The target is an EF-hand domain-containing protein from Eumetazoa.

Target sequence: MGGSQSAFTVEELKEYQELTYFTQKEILHCFKRFQQLDPTLVTYNNKNPQLPQKTILKLPELEVNPFRDRICKVFSSSHDGNMTFEDFLDMMSVFSENAPKTVKVEYAFRIYDFNEDDYICESDLKRVIDRLCGEDDKLSSEDTNSIVKKILLEADLDDDNQLSFAEFEHVISKAPDFLNAFRIRV

Starting binder: EEEEDEEEIEELKKEFKDADDVASVVVYILFVLLQNVFDDDDDDFPLFLKLFKRFMRFFLKFFKKFRRRR

Here is the predicted structure of the unmutated complex.
Amino acid sequence: MGGSQSAFTVEELKEYQELTYFTQKEILHCFKRFQQLDPTLVTYNNKNPQLPQKTILKLPELEVNPFRDRICKVFSSSHDGNMTFEDFLDMMSVFSENAPKTVKVEYAFRIYDFNEDDYICESDLKRVIDRLCGEDDKLSSEDTNSIVKKILLEADLDDDNQLSFAEFEHVISKAPDFLNAFRIRV
Amino acid sequence: EEEEDEEEIEELKKEFKDADDVASVVVYILFVLLQNVFDDDDDDFPLFLKLFKRFMRFFLKFFKKFRRRR
């Protein structure tokens, strides 16, 4: 019952519930995790400060992700990778098991859209592939180009050498039961 | 050589099934895309295997570090 003096009022928690896929307990847990990133700045009197991307990237879940900077940028309301608590909460909510697959696919598209023009173009795909390999084990340019050409050949219905969200989602929706094996562990 | 690669991929898939973090969702969706683009009887399947092996070794190295901290 001491928890009734939490960082947020009941009305604030209800508002966050309506905007996310989280329960009130999950929202409070996310706040504690956000506060742990910078305990001196994030307080009960300053609950929604903007933390720099460098600080957000200390989150263990992001530290190992090859797209961690893109994730920060996509969820950053200031468009620079720096995140308020509300930005952080949205990110954690979308990637939780509570969020629908369709929402996750939409955010994945935005993460791969490096130039933010609402299409995944050839250069975006090359950057995606390079990110998957890491700095020490990149594929040759020839192999990378062949993968990119194959993706576009199979998915680019308009022959405009780029993927719209509809084309991206269509290719993913053809997924076999293989995807269900990965869901079991999330 | 290709048979060895396929066995290695199956071992890596077993390791990946234990992944349970936010980072896995973005990567999972990417491998769904690649799996749907590259059929396992496609002439280009060895190219997919090259990419998959690089990523899984990279990801599992950092994922093992992440799981120990949890």

All structures and binding outcomes here are computed predictions, not measurements.

Take L30F/F66Y/R69L, with the starting binder as parent. In the binder's first helix, L30 touches target F67, Y112, V128 and L132. In its second, F66 lies against target P60, E61 and V64, while R69 has no lasting partner. Do the edits improve predicted binding, or are they a liability? They improve it greatly, and this mutant becomes the parent. F30 gives up target F67 but reaches L125 and I129, Y66 keeps target P60 and V64, and L69 only grazes target E63. Fuller packing of a hydrophobic pocket by F30 is the likeliest reason, though the edits are not tested separately.

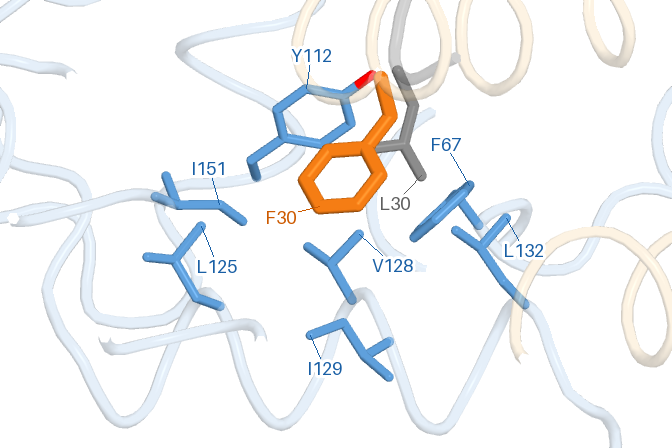
L30F is shown among target residues including Y112, L125, V128, I129 and L132, with the old side chain gray, the new one orange and the target blue. Dashes in these pictures mark polar contacts in a single prediction; the text goes by what most predictions agree on, which may be fewer bonds.

In K13L/F31V/R54Q, binder K13 starts out free, F31 touches target L132, and R54, in the second helix, packs against target C133 and L139 and forms a salt bridge with D137. Would this mutant be a stronger or a weaker candidate? Weaker, the prediction says. L13 finds target F182, but V31 loses its contact and Q54 loses both the bridge and target C133. Shortening two interface side chains probably costs more than the new contact repays.

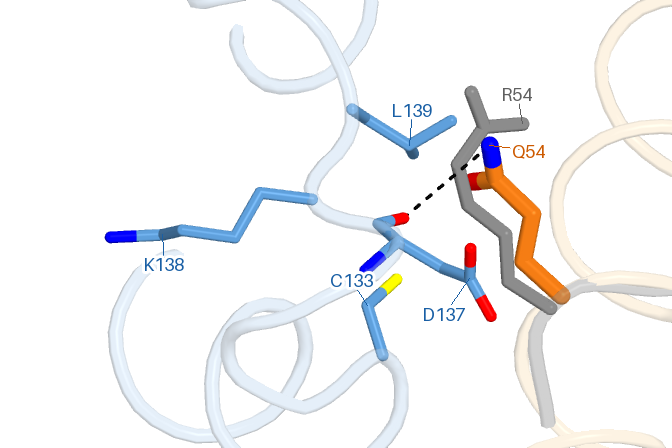
R54Q is shown with target C133, D137, K138 and L139.

K14R/F30Y changes binder K14, which is off the interface, and F30, which sits among target Y112, L125, V128, I129 and L132. Where is it predicted to land relative to the parent? Below it. Neither new residue holds a contact, and the binder shifts, with V25 and I29 leaving target K104. The greasy pocket probably accommodates tyrosine's hydroxyl poorly.

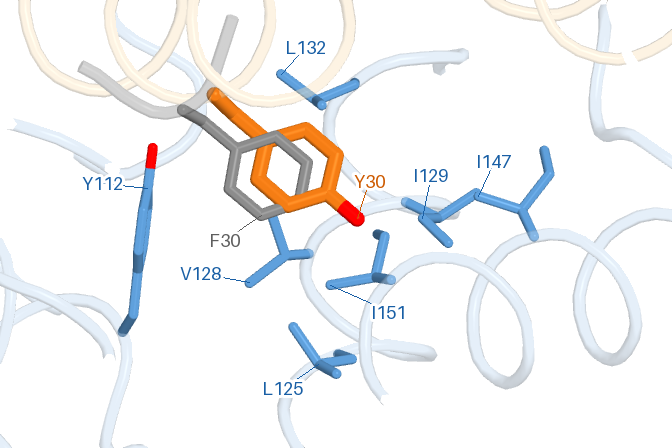
F30Y is shown with target residues including Y112, L125, V128, I129 and L132.

K13F/L51Y replaces the free binder K13 and, in the second helix, L51, which touches target I129, L139 and I147. Does it strengthen predicted binding? No, binding gets weaker. F13 reaches target F178, but Y51 loses target I129, and binder F30 and F31 lose contacts too. A bulky, partly polar ring at 51 may disturb the surrounding packing.

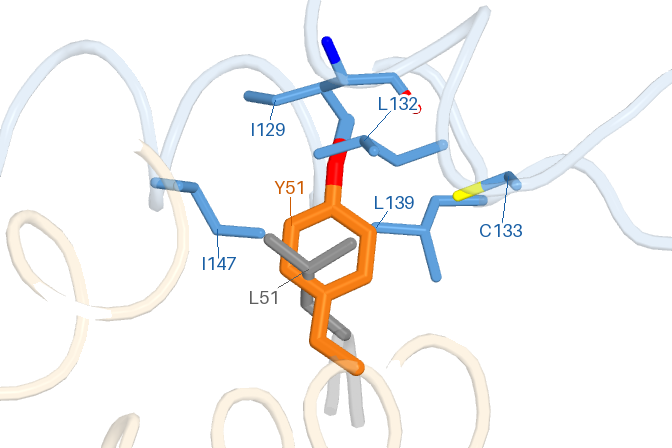
L51Y is shown with target I129, L132, C133, L139 and I147.

In V22I/F58N, the outgoing V22 of the first helix touches target F95 and hydrogen-bonds to N65 through the backbone, while F58 of the second rests on target P66 and G134. Does predicted binding survive intact? Yes, and it improves, making this the parent. I22 adds target E61, L62 and M92, whereas N58 merely brushes target C133. The extra methyl group plausibly fills spare room, although F58N may contribute.

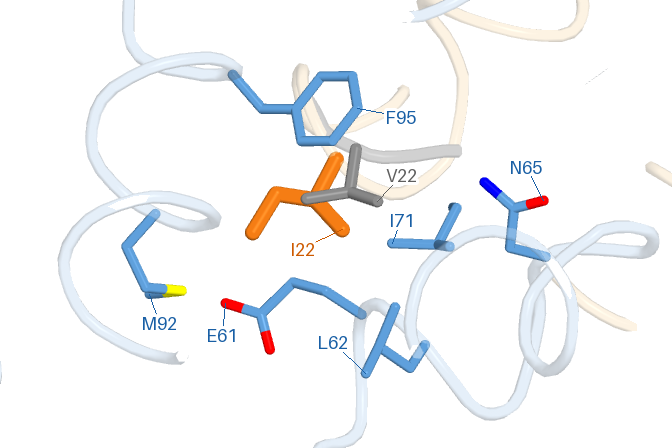
V22I is shown with target E61, L62, N65, I71, M92 and F95.

F38Y/D44I/F55L alters the binder's connecting loop, where F38 packs against target I147 and K150 and D44 pairs with that lysine's charge. It also replaces F55, which touches target L132. Is this an improvement or a liability for predicted binding? A serious liability. Y38 loses its contacts, I44 touches target K150 without a salt bridge, and binder D42 ends up near the like-charged target E154. L55 keeps target L132 and adds C133, so suspicion falls mainly on the loop.

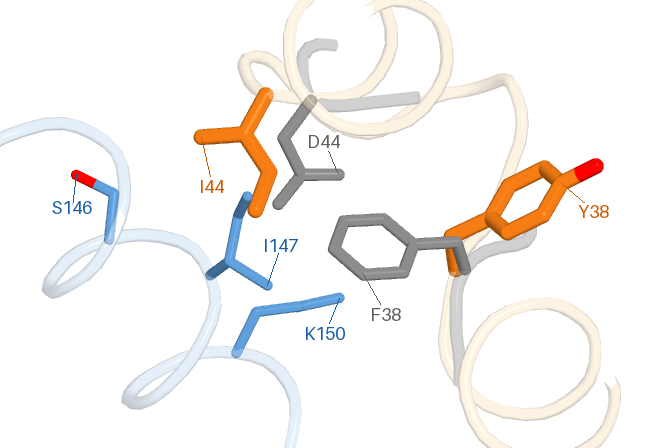
D44I and F38Y are shown with target S146, I147 and K150.

F55I/F62N removes two rings from the binder's second helix, F55 against target L132 and F62 against target V64. Would the mutant be a stronger or a weaker predicted binder? Stronger, it seems, and it becomes the parent. Both new residues keep those partners, and binder N58 now hydrogen-bonds to the backbone of target L132. Smaller side chains may let this helix settle better, though the first helix loses some contacts.

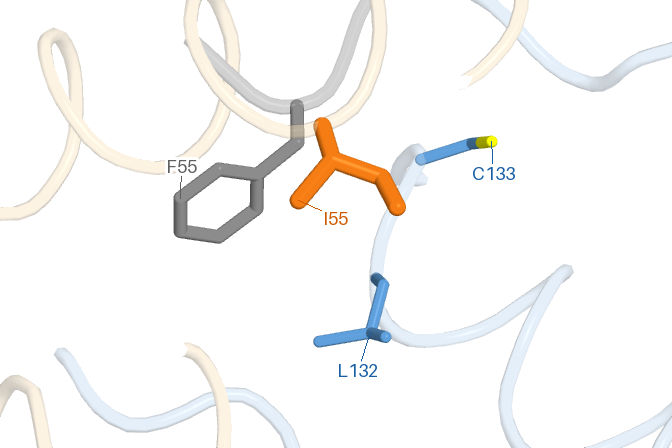
F55I is shown with target L132 and C133.

In I9A/K50L/M56K, only binder K50 starts at the interface, touching target L139 and forming a salt bridge with D143. Where does the prediction place this mutant? On par with the parent, which stays. L50 keeps target L139 but cannot pair with D143, and A9 and K56 make no lasting contact. That bridge appears dispensable, perhaps because water competes for surface charges.

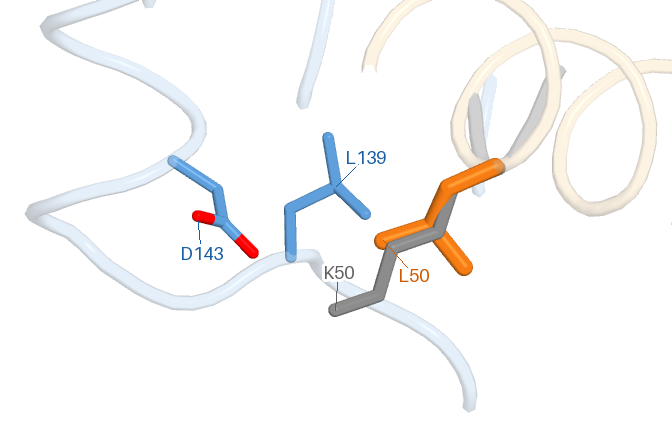
K50L is shown with target L139 and D143.

I22V/R54Y changes binder I22, now against target E61, M92 and F95, and R54, which bridges to target D137 and packs along C133 and L139. Does it strengthen predicted binding? No, binding stays about the same, and the parent is kept. V22 loses its contacts, while Y54 lies across target C133, D137, K138 and L139. Broad packing may substitute for charge at 54, or a gain there may mask a loss at 22.

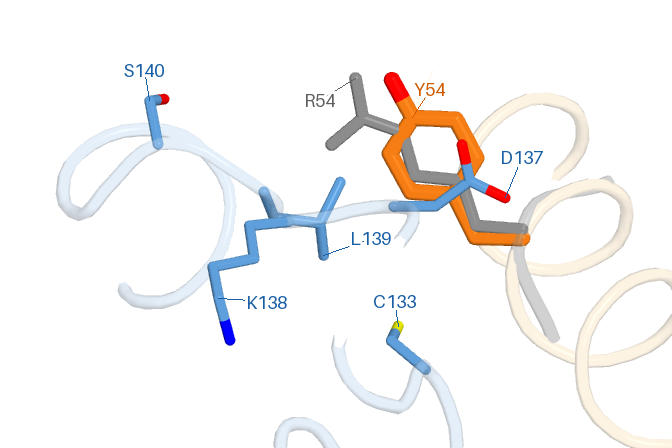
R54Y is shown with target C133, D137, K138, L139 and S140.

Y28D/F48E puts acids in place of binder Y28, which packs on target F182 and hydrogen-bonds to the backbone of A181, and F48, which has no regular partner. Does predicted binding survive intact? No, it weakens sharply. Neither acid engages the target, the binder shifts, and D44 loses its bridge to target K150. Aspartate cannot replace a ring against a hydrophobic surface, which may explain the drop, though F48E could also unsettle the binder's fold.

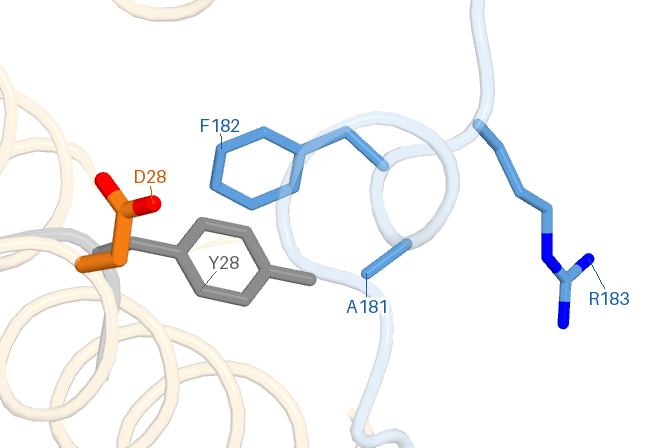
Y28D is shown with target A181, F182 and R183.

L47F/R54H replaces binder L47, which touches target D143, S146 and I147, and R54, with its hold on target C133, D137 and L139. Does it improve predicted binding, or is it a liability? It is a major liability. F47 keeps the same partners, while H54 trades the salt bridge for a hydrogen bond and loses target C133. Binder D44 also comes off target K150. Histidine may be too short, but the contacts do not fully explain so large a fall.

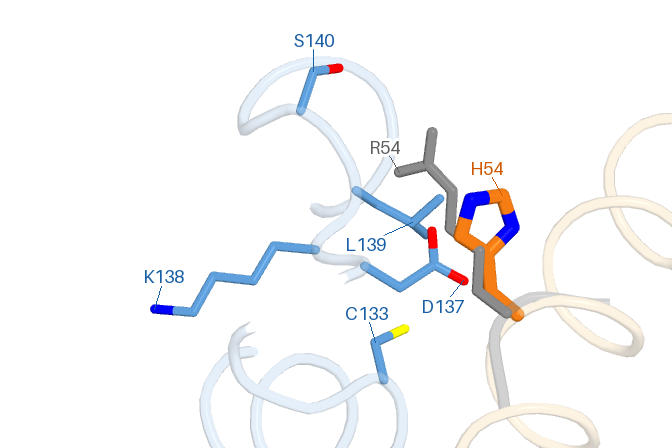
R54H is shown with target C133, D137, K138, L139 and S140.

In F30W/V32I/L69I, binder F30 starts in its pocket by target Y112, V128, I129 and L132, V32 touches target I172 and F178, and L69 touches target P60. Would this be a stronger or a weaker candidate? Weaker, by prediction. W30 reaches target L125 and I151 but loses I129, I32 swaps target I172 for A175, and I69 adds target E63. Binder V26 and D44 both lose contacts, so tryptophan may be too large to fit without displacing other residues.

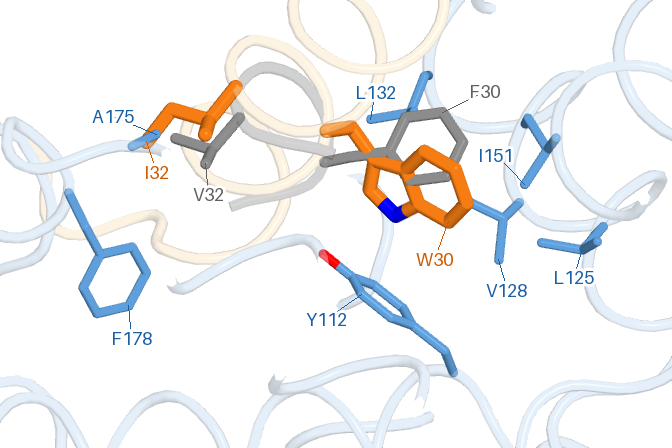
F30W and V32I are shown with target Y112, L125, V128, L132, I151, A175 and F178.

I9Q/V26L changes binder I9, away from the target, and V26, which nestles against target F67, F95, I111 and Y112. Where does it land relative to the parent? Above it in predicted binding, so it becomes the parent. L26 gives up target F95 but gains I71 and A108, and it keeps the backbone hydrogen bond to Y112. Since Q9 also makes no lasting contact, leucine's longer reach into this hydrophobic pocket is the likelier cause.

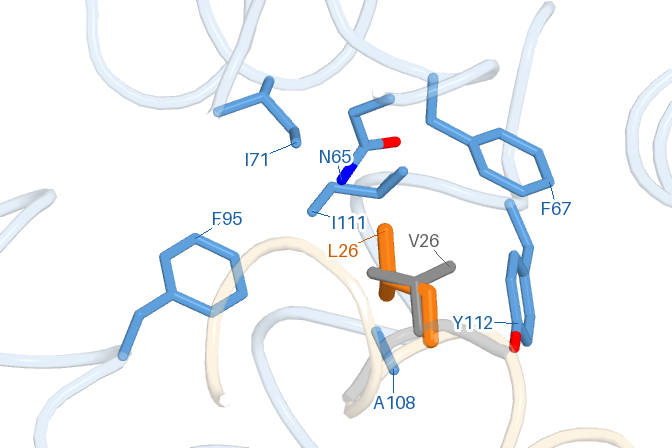
V26L is shown with target residues including F67, I71, F95, A108, I111 and Y112.

I22V/Y66H shrinks binder I22, which touches target E61, N65 and F95, and Y66, which covers target P60, E61 and V64. Does it strengthen predicted binding? No, binding gets weaker. V22 keeps only target F95, and although H66 retains its partners, binder L69 leaves target P60. Thinner packing at both sites may be responsible. I22V causes no net loss alongside R54Y, so it cannot simply take the blame.

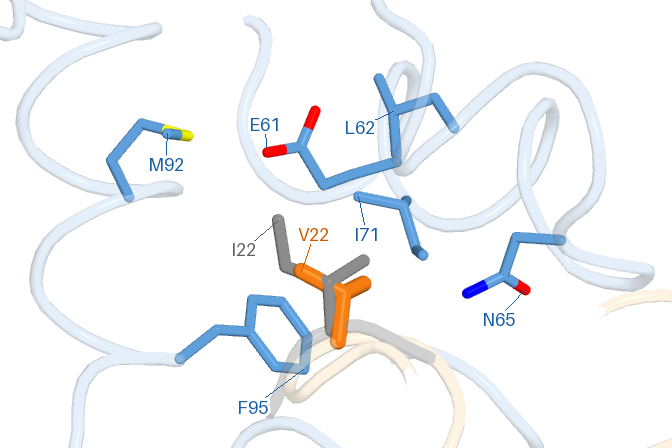
I22V is shown with target E61, L62, N65, I71, M92 and F95.

V32T/R54K replaces binder V32, against target I172 and F178, and R54, bridged to target D137 and packed along C133 and L139. Does predicted binding survive intact? Yes, it is about unchanged, and the parent stays. T32 keeps target I172 but loses F178. K54 preserves the salt bridge and the packing, probably because it too is long and positively charged.

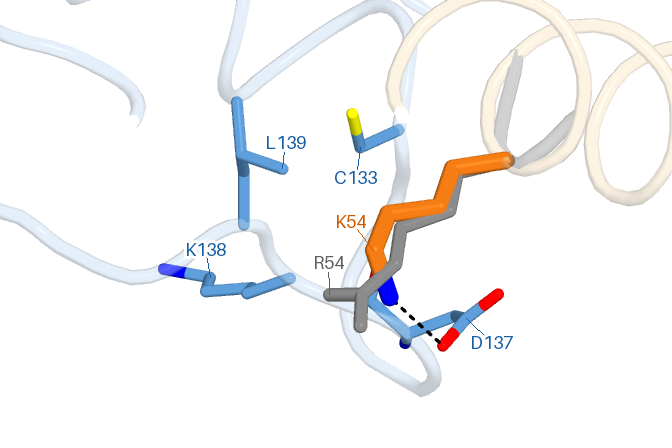
R54K is shown with target C133, D137, K138 and L139.

The best design is the I9Q/V26L mutant, which also carries L30F/F66Y/R69L, V22I/F58N and F55I/F62N. It is predicted to bind far better than the starting binder, with a confidently modelled interface.

Final binder: EEEEDEEEQEELKKEFKDADDIASVLVYIFFVLLQNVFDDDDDDFPLFLKLFKRIMRNFLKNFKKYRRLR

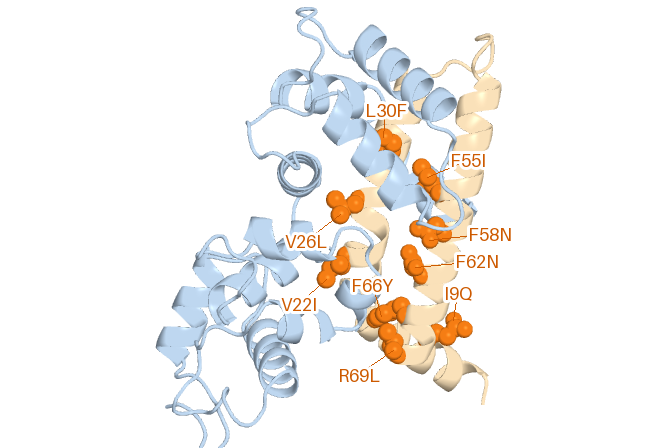
The final complex is shown with the target pale blue, the binder pale orange and the side chains that differ from the start as orange spheres.

The predictions favor a well-fitted hydrophobic face on the binder's first helix, although every mutant combines edits and single-position preferences remain inferences. They favor leucine at binder 26 against target F67, I71, A108 and Y112, and phenylalanine at 30 against target V128, I129 and L132, where mutants with tyrosine or tryptophan fare worse. Isoleucine at 22 and tyrosine at 28 suit target F95 and F182, respectively. In the loop, they favor keeping binder F38 and D44 beside target K150.

On the second helix, they favor aliphatic residues at binder 47, 51 and 55, accept asparagine at 58 and 62, and prefer tyrosine at 66. Position 54 seems to need enough reach to span target C133 to L139, which arginine, lysine and tyrosine supply and glutamine and histidine do not. The changes to avoid appear to be larger rings at 30, rings at 47 or 51, an acid at 28 and loss of the loop's grip on target K150.